Reading the interface of a minibinder for a DUF1440 protein

The starting design is a 75-residue minibinder that lays its first helix along a largely hydrophobic, helical surface of its target, a DUF1440 domain-containing protein from Jatrophihabitans.

Target: MTLVRSVAFGLLAGAAATVAKTKAEERLQPLSERVFPPEPAQKTGIGADSAGHPENMPPAEVADRAVHAVTGGDLTDEQRQQVSPPLHWAMGLGAGVAYSVVFRHLPLLSAGRGLVAGAALFAATHGSTLPAAGMQQPPKEMPLAWWGWEAGSHLVYGVVLDSTLSALDASVDRLRG

Starting design: MSKKTIKIAILVIELIINIILILVVYFAFKLINKNDEGDPNYEEYKEERDKKLKDFQKKMKSKINKTIKQLKELL

Computed backbone of the complex, before any changes:
Amino acid sequence: MTLVRSVAFGLLAGAAATVAKTKAEERLQPLSERVFPPEPAQKTGIGADSAGHPENMPPAEVADRAVHAVTGGDLTDEQRQQVSPPLHWAMGLGAGVAYSVVFRHLPLLSAGRGLVAGAALFAATHGSTLPAAGMQQPPKEMPLAWWGWEAGSHLVYGVVLDSTLSALDASVDRLRG
Amino acid sequence: MSKKTIKIAILVIELIINIILILVVYFAFKLINKNDEGDPNYEEYKEERDKKLKDFQKKMKSKINKTIKQLKELL
């Protein structure tokens, strides 16, 4: 398998997984909050309320901090909302390429048809680096529902990512022989 | 996991992060400049920001080129 094919399929699978994650999150947040109603104060932290405060999600915070470091200024709430979806997409495509090129070839990280990869991505971002850098409220301060929708949507991402890559590889292998 | 595989993984992640950062900063500067178009000092603000953006882009392109060179040597 060539590097070019791995990158191209990583982009395609990352796109499919990003769409699936976004749709899953939109459904999982209200479901999770119905089962485990958050306290209003718990929904004010960075990353705690994707549906109600999209301007206060980690991609928006990352973008604002990057702008602040370069200019000394900050993004408005409207600008934070405008920059967050493209950054979310870029990260989803980038993670897809990284998985396709490197991590799917590691048995531990490819286990569970991408389930472990999705869990690892969540742990490496929302579970560790984002809160450590101050780009997200610490996970133990999050409402219990947050684990349902944020972690759950990343599991969907990982499964769709691996399944799409497998289907693309199988299709090419069938055509070649 | 081999030492070579770990090095490749780190370089791929670094490359992706640096590309994303360039895009984020560029897009954000475009939004900030658009919001300032009505300000009497707009041209001064834009000139200063464009200079900072060019300096940032030069630094990041240099980092990306080094990462690509290192990846080519491992592959």

Early in that helix, binder Ala9 and Ile13 meet target Phe103, and binder Val12 meets target Ala98 and Val102. Binder Ile16, Ile20, Val24 and Phe27 continue the nonpolar stripe, and Leu31 and Ile32 carry it toward target Gln79 and Leu75. From the second helix, binder Phe56 joins Phe29 against target Val70. All structures and effects here come from computation, not from experiment. Each variant is built on the running best and compared with it, and every mutation is in the binder.

1. Problem: What does Ile16Ala, midway along the first helix, do to the starting design? Solution: The predicted effect is negative. Ile16 rests on target Gly94, Val97 and Ala98, whereas the alanine variant cannot be placed reliably on the target. Glycine and alanine leave room on a helix surface for a larger partner, and a lone methyl group probably cannot fill it.

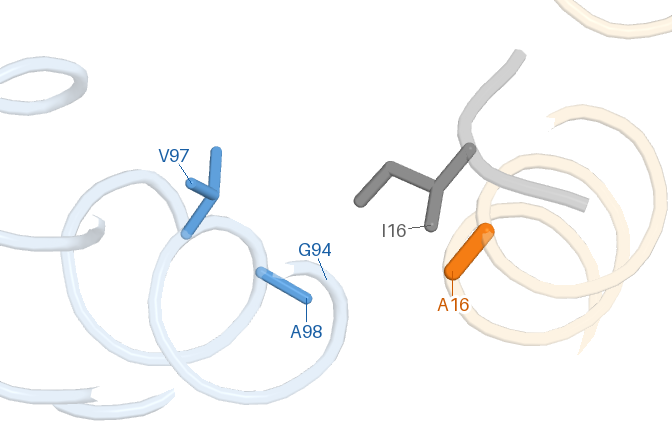
Ile16Ala beside target Gly94, Val97 and Ala98, with the old side chain gray, the new one orange and target residues blue. Each close-up shows one of several predicted models, with close polar atoms joined by dashes; the discussion ignores those that don't recur across predictions.

2. Problem: How do Ile32His and Asn35Asp fare together at the end of the first helix? Solution: The variant ranks lower. Ile32 lies against target Leu75 and Asn35 grazes target Gln79, but the new arrangement is uncertain. Polar histidine may be a poor partner for leucine, although the pairing prevents blaming either mutation alone.

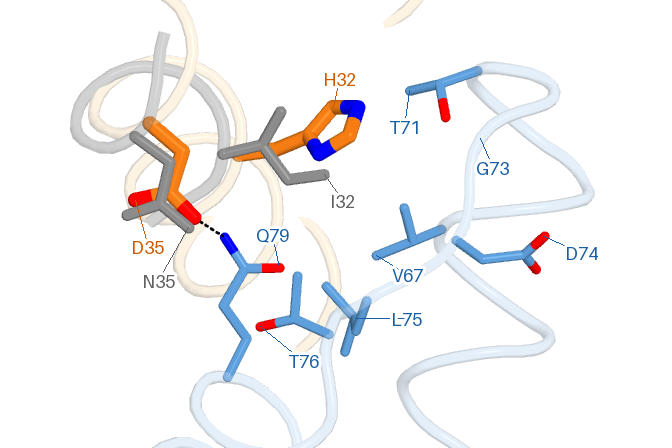
Ile32His and Asn35Asp near target Leu75 and Gln79.

3. Problem: What follows from enlarging a first-helix side chain with Ala28Leu? Solution: It is predicted to diminish binding. Ala28 only brushes target Val67 and Leu75, and leucine yields no dependable model of the complex. Light contact need not mean spare room: the larger group may crowd the helices apart.

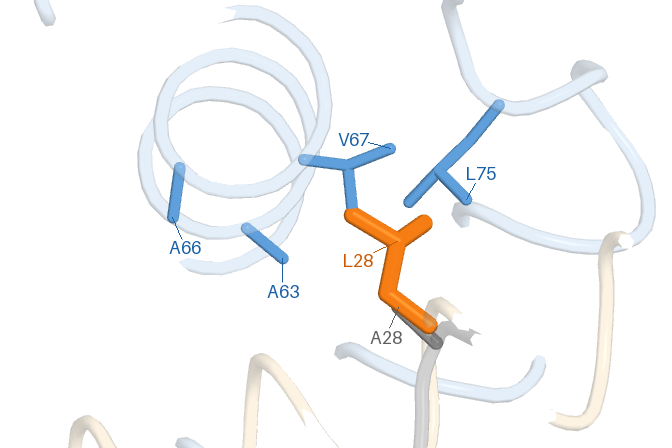
Ala28Leu laid onto the earlier design's pose, with target Ala63, Ala66, Val67 and Leu75.

4. Problem: How does the first helix respond to Ile13Asn? Solution: The mutation is computed to be unfavorable. Ile13 sits against the ring of target Phe103, and with asparagine the binder's position becomes unclear. An amide probably makes a poor substitute for hydrocarbon here, and asparagine also has a low helix propensity.

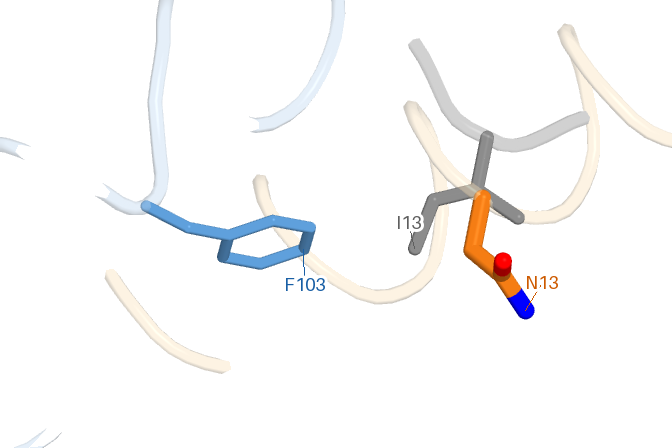
Ile13Asn next to target Phe103.

5. Problem: What about two conservative mutations, Ile13Leu in the first helix and Lys52Arg in the second? Solution: The pair is predicted to bind worse. Ile13 covers target Phe103, while Lys52 skims target Val70 and Thr71; the variant has no trustworthy placement. Hydrophobicity and charge are preserved, so side-chain shape may matter, though at which position is unresolved.

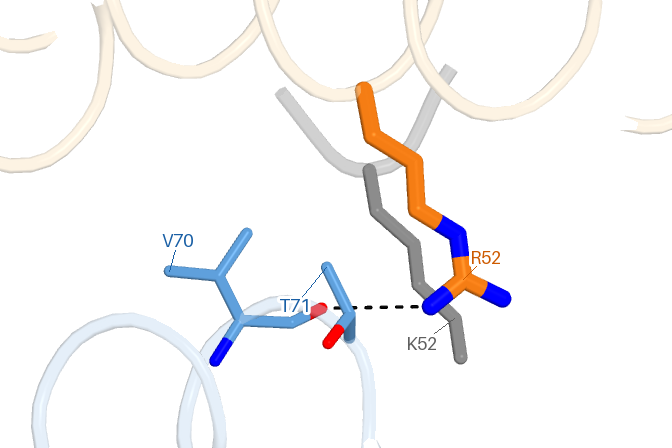
Lys52Arg beside target Val70 and Thr71.

6. Problem: How does the design take Ile32Phe with Asn35Met? Solution: The predicted effect is negative. The original contacts, Ile32 with target Leu75 and Asn35 faintly with target Gln79, give way to an uncertain complex. The ring may be too bulky beside the target's loop, or methionine may suit the polar glutamine poorly.

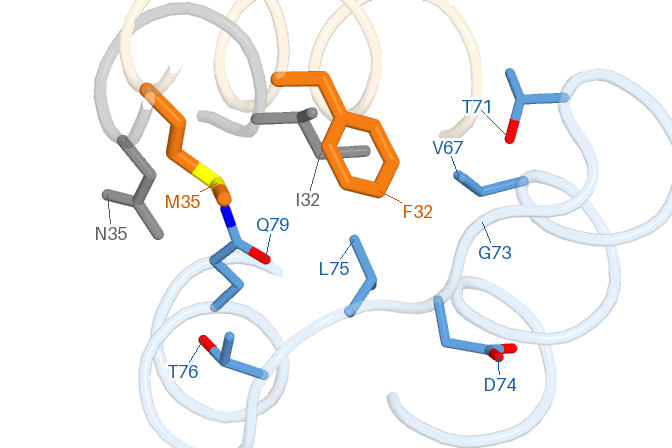
Ile32Phe and Asn35Met near target Leu75 and Gln79.

7. Problem: What happens when Ile20Met and Phe27Met enter the first helix together? Solution: The variant ranks about the same and is not kept. Met20 retains the contacts of isoleucine with target Ala90 and Met91, while Met27 leans on target Pro86 instead of Val83. Flexible, nonpolar methionine seems able to adapt at both sites, though opposing effects could be canceling.

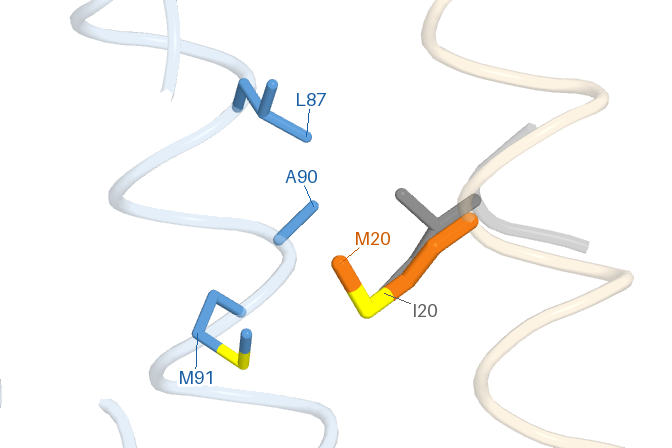
Ile20Met with target Leu87, Ala90 and Met91.

8. Problem: What is the effect of removing a second-helix charge with Lys52Met? Solution: It is computed to be unfavorable. Lys52 lies at the edge of target Val70 and Thr71, and the methionine variant has no well-defined position. Such slight contact does not explain the loss; the amine may be useful at this rim of the interface.

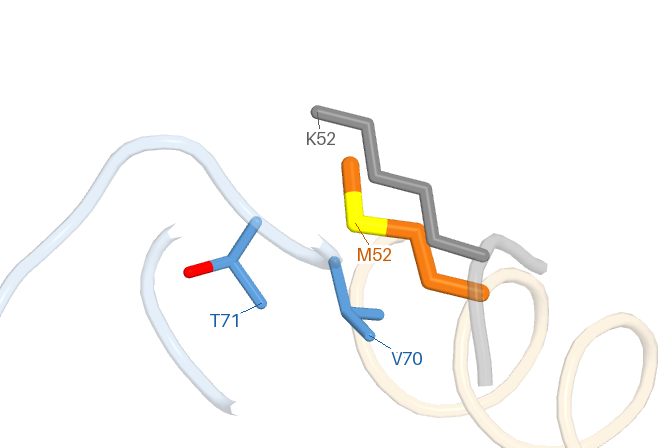
Lys52Met beside target Val70 and Thr71.

9. Problem: Where does Val25His, in the first helix, leave the design? Solution: It ranks lower. Val25 makes glancing contact with target Ala66, and histidine leaves the docking in doubt. A larger, polar ring plausibly fits badly against this nonpolar stretch of target helix.

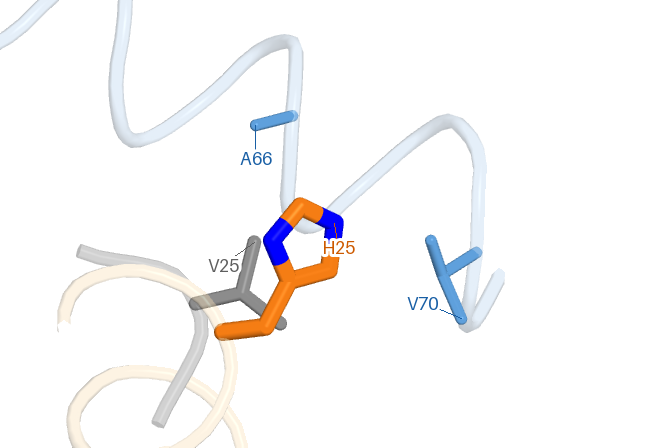
Val25His near target Ala66 and Val70.

10. Problem: How does Lys52Leu compare with the running best? Solution: It is predicted to bind worse. The light touch of lysine on target Val70 and Thr71 is replaced by no interface that can be modeled with confidence. With both methionine and leucine ranking lower, a purely hydrophobic side chain appears unsuited here, despite the neighboring target valine.

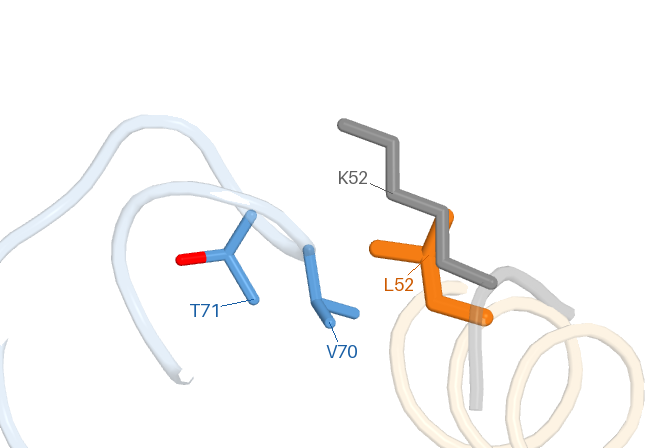
Lys52Leu beside target Val70 and Thr71.

11. Problem: What does Leu31Gln do late in the first helix? Solution: It is predicted to diminish binding. Leu31 nestles against target Gln79 and Gln82, and its backbone hydrogen-bonds to Gln79; the variant's contacts cannot be established. Glutamine retains that backbone, so the loss more likely concerns nonpolar packing, which even polar target residues can offer through their carbon atoms.

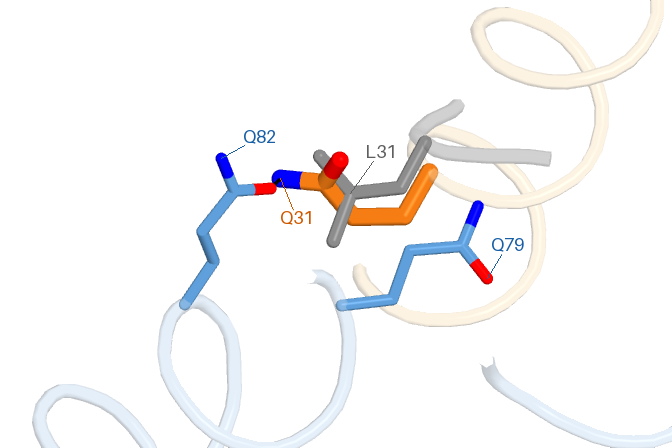
Leu31Gln with target Gln79 and Gln82.

12. Problem: How do Ala28Ile and Leu31Arg, one turn apart, perform together? Solution: The predicted effect is negative. Ala28 is close to target Val67 and Leu75, and Leu31 lies on target Gln79 and Gln82, but the variant finds no convincing fit. Bulk at 28 and polarity at 31 each ranked lower before, so either could be responsible.

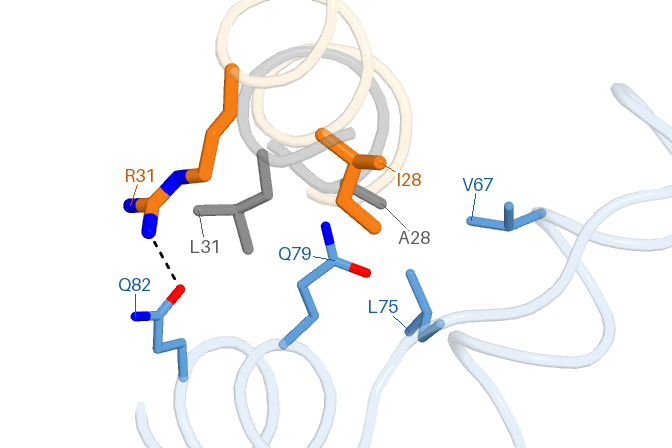
Ala28Ile and Leu31Arg with target Val67, Leu75, Gln79 and Gln82.

13. Problem: What results from Ala9Leu and Ile32Phe, toward opposite ends of the first helix? Solution: The variant ranks lower. Ala9 meets target Phe103 and Ile32 meets target Leu75, and enlarging both leaves the binding mode unresolved. Crowding is plausible at either end. Every variant replacing Ile32 has ranked lower, but always with a second mutation present.

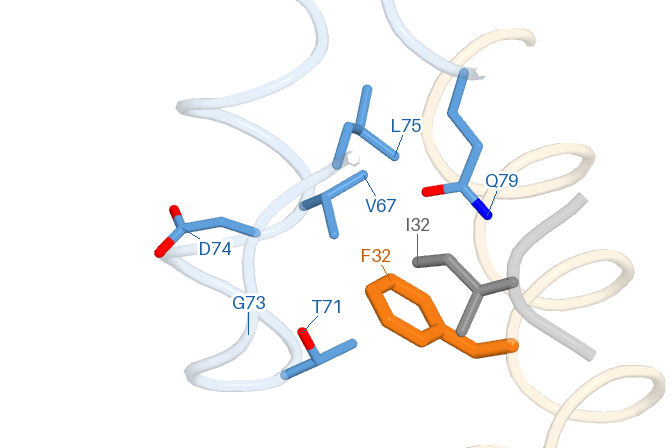
Ile32Phe near target Val67, Thr71, Leu75 and Gln79.

14. Problem: What does adding a hydroxyl to the first helix through Phe27Tyr do? Solution: The predicted effect is strongly positive, and the variant becomes the running best. Phe27 contacts target Val83; Tyr27 keeps that contact and adds target Pro86. Aromatic rings stack well on proline, and methionine reached Pro86 only while giving up Val83, so spanning both may explain the gain. No hydrogen bond from the hydroxyl to the target is evident.

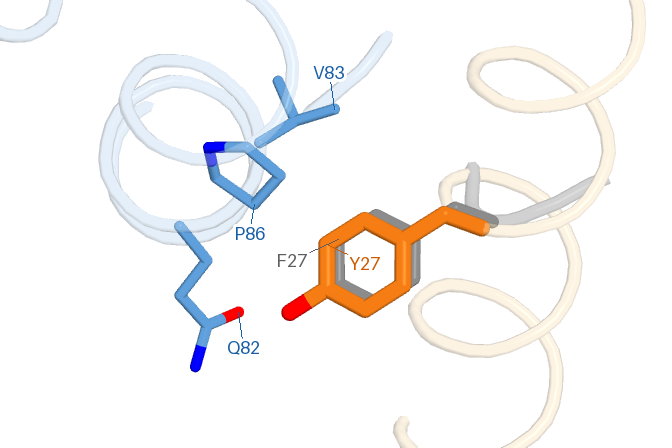
Phe27Tyr with target Gln82, Val83 and Pro86.

15. Problem: With Tyr27 in place, how does Tyr42Gly in the second helix fare? Solution: It ranks higher and is carried forward. Neither tyrosine nor glycine makes lasting contact with the target, so the interface does not explain the result. Glycine might ease the backbone near the turn between the helices, but that is conjecture.

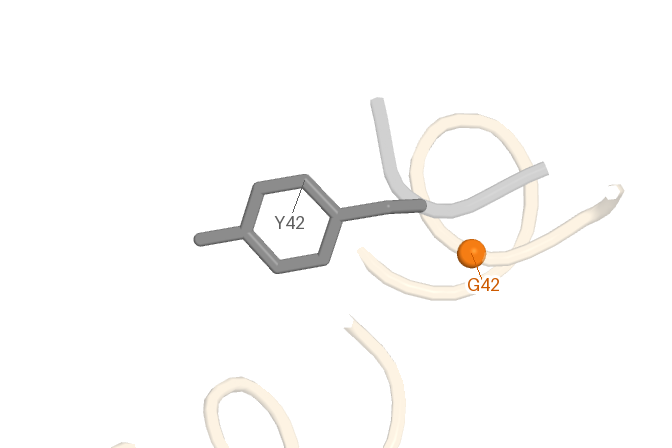
Tyr42Gly, with no target residue close enough to be drawn.

16. Problem: What do Leu23Phe and Asn35Asp, both in the first helix, do to the running best? Solution: Together they are predicted to boost binding, and both are kept. Leu23 has no consistent target partner, whereas Phe23 reaches target Pro86 and Ala90. Asp35 turns a marginal contact with target Gln79 into a hydrogen bond, as suits a carboxylate facing an amide. Binder Val25 also gains target Val70, and binder Leu31 gains target Val83. The credit cannot be divided, and Asn35Asp ranked lower when paired with Ile32His in the starting design.

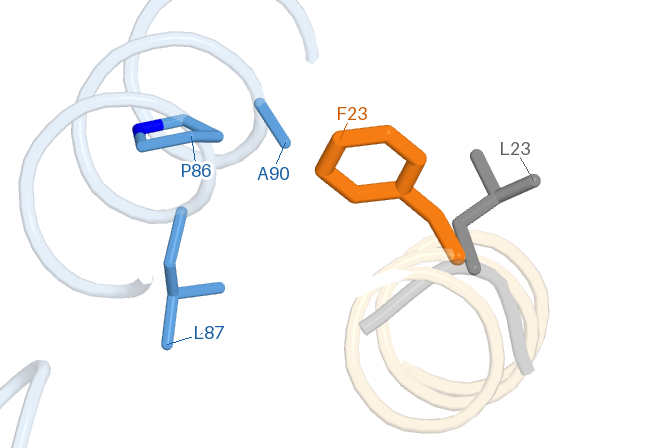
Leu23Phe with target Pro86, Leu87 and Ala90.

17. Problem: What comes of reversing a second-helix charge with Glu48Lys? Solution: The predicted effect is roughly neutral, and the running best stands. Neither side chain steadily engages the target, which is probably why the sign of the charge matters little.

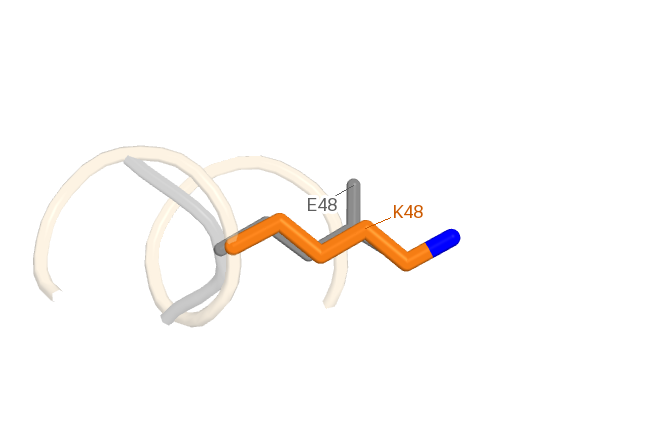
Glu48Lys, with no target residue close enough to be drawn.

18. Problem: How do Val24Ile in the first helix and Thr67Ile in the second compare? Solution: The variant ranks about level and is not adopted. Val24 contacts target Ala63 and Leu87, while Ile24 keeps Leu87 and exchanges Ala63 for Val83. Binder position 67 has no stable target contact either way. The extra carbon at 24 seems to shift the packing without improving it.

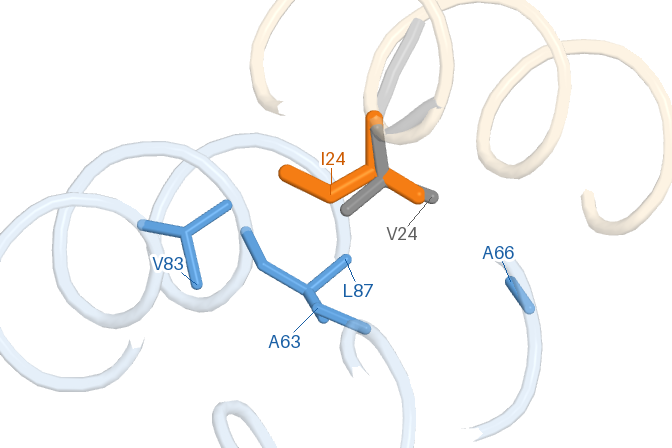
Val24Ile among target Ala63, Ala66, Val83 and Leu87.

The best design overall is variant 16, carrying Leu23Phe, Phe27Tyr, Asn35Asp and Tyr42Gly. It ranks far higher than the start, and its interface is predicted with confidence.

Final design: MSKKTIKIAILVIELIINIILIFVVYYAFKLINKDDEGDPNGEEYKEERDKKLKDFQKKMKSKINKTIKQLKELL

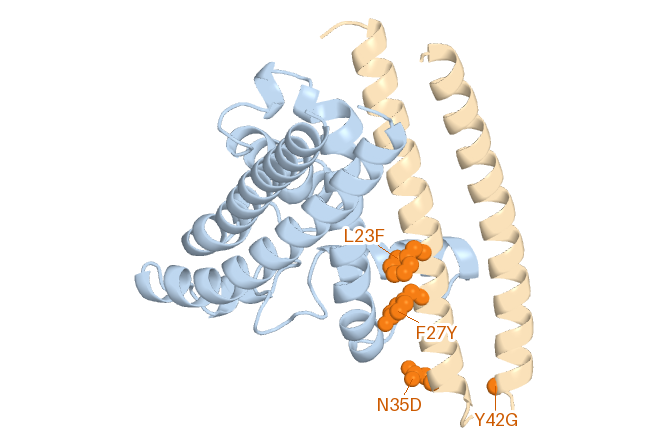
The whole final complex, with the target pale blue, the binder pale orange and side chains that differ from the start as orange spheres.

Against this target, the predictions favor a continuous nonpolar helix face. Binder Ile13 covers target Phe103, Ile16 fills the space over target Gly94, Val97 and Ala98, and Ile20 and Val24 extend the stripe to target Met91 and Leu87, apparently with some tolerance for similar hydrophobic residues. Binder Val25, Phe29 and Phe56 gather around target Val70, while Leu31 and Ile32 hold the far end against target Gln82, Val83 and Leu75.

The clearest predicted gain comes from tyrosine at binder position 27, spanning target Val83 and Pro86. Phenylalanine at 23, reaching the same proline, and aspartate at 35, hydrogen-bonding to target Gln79, are favored as a pair. Glycine at 42 is favored for reasons the contacts do not reveal. The predictions argue for keeping binder position 28 small and 52 as lysine, and against shrinking Ile16 or placing polar side chains at 13, 25 or 31.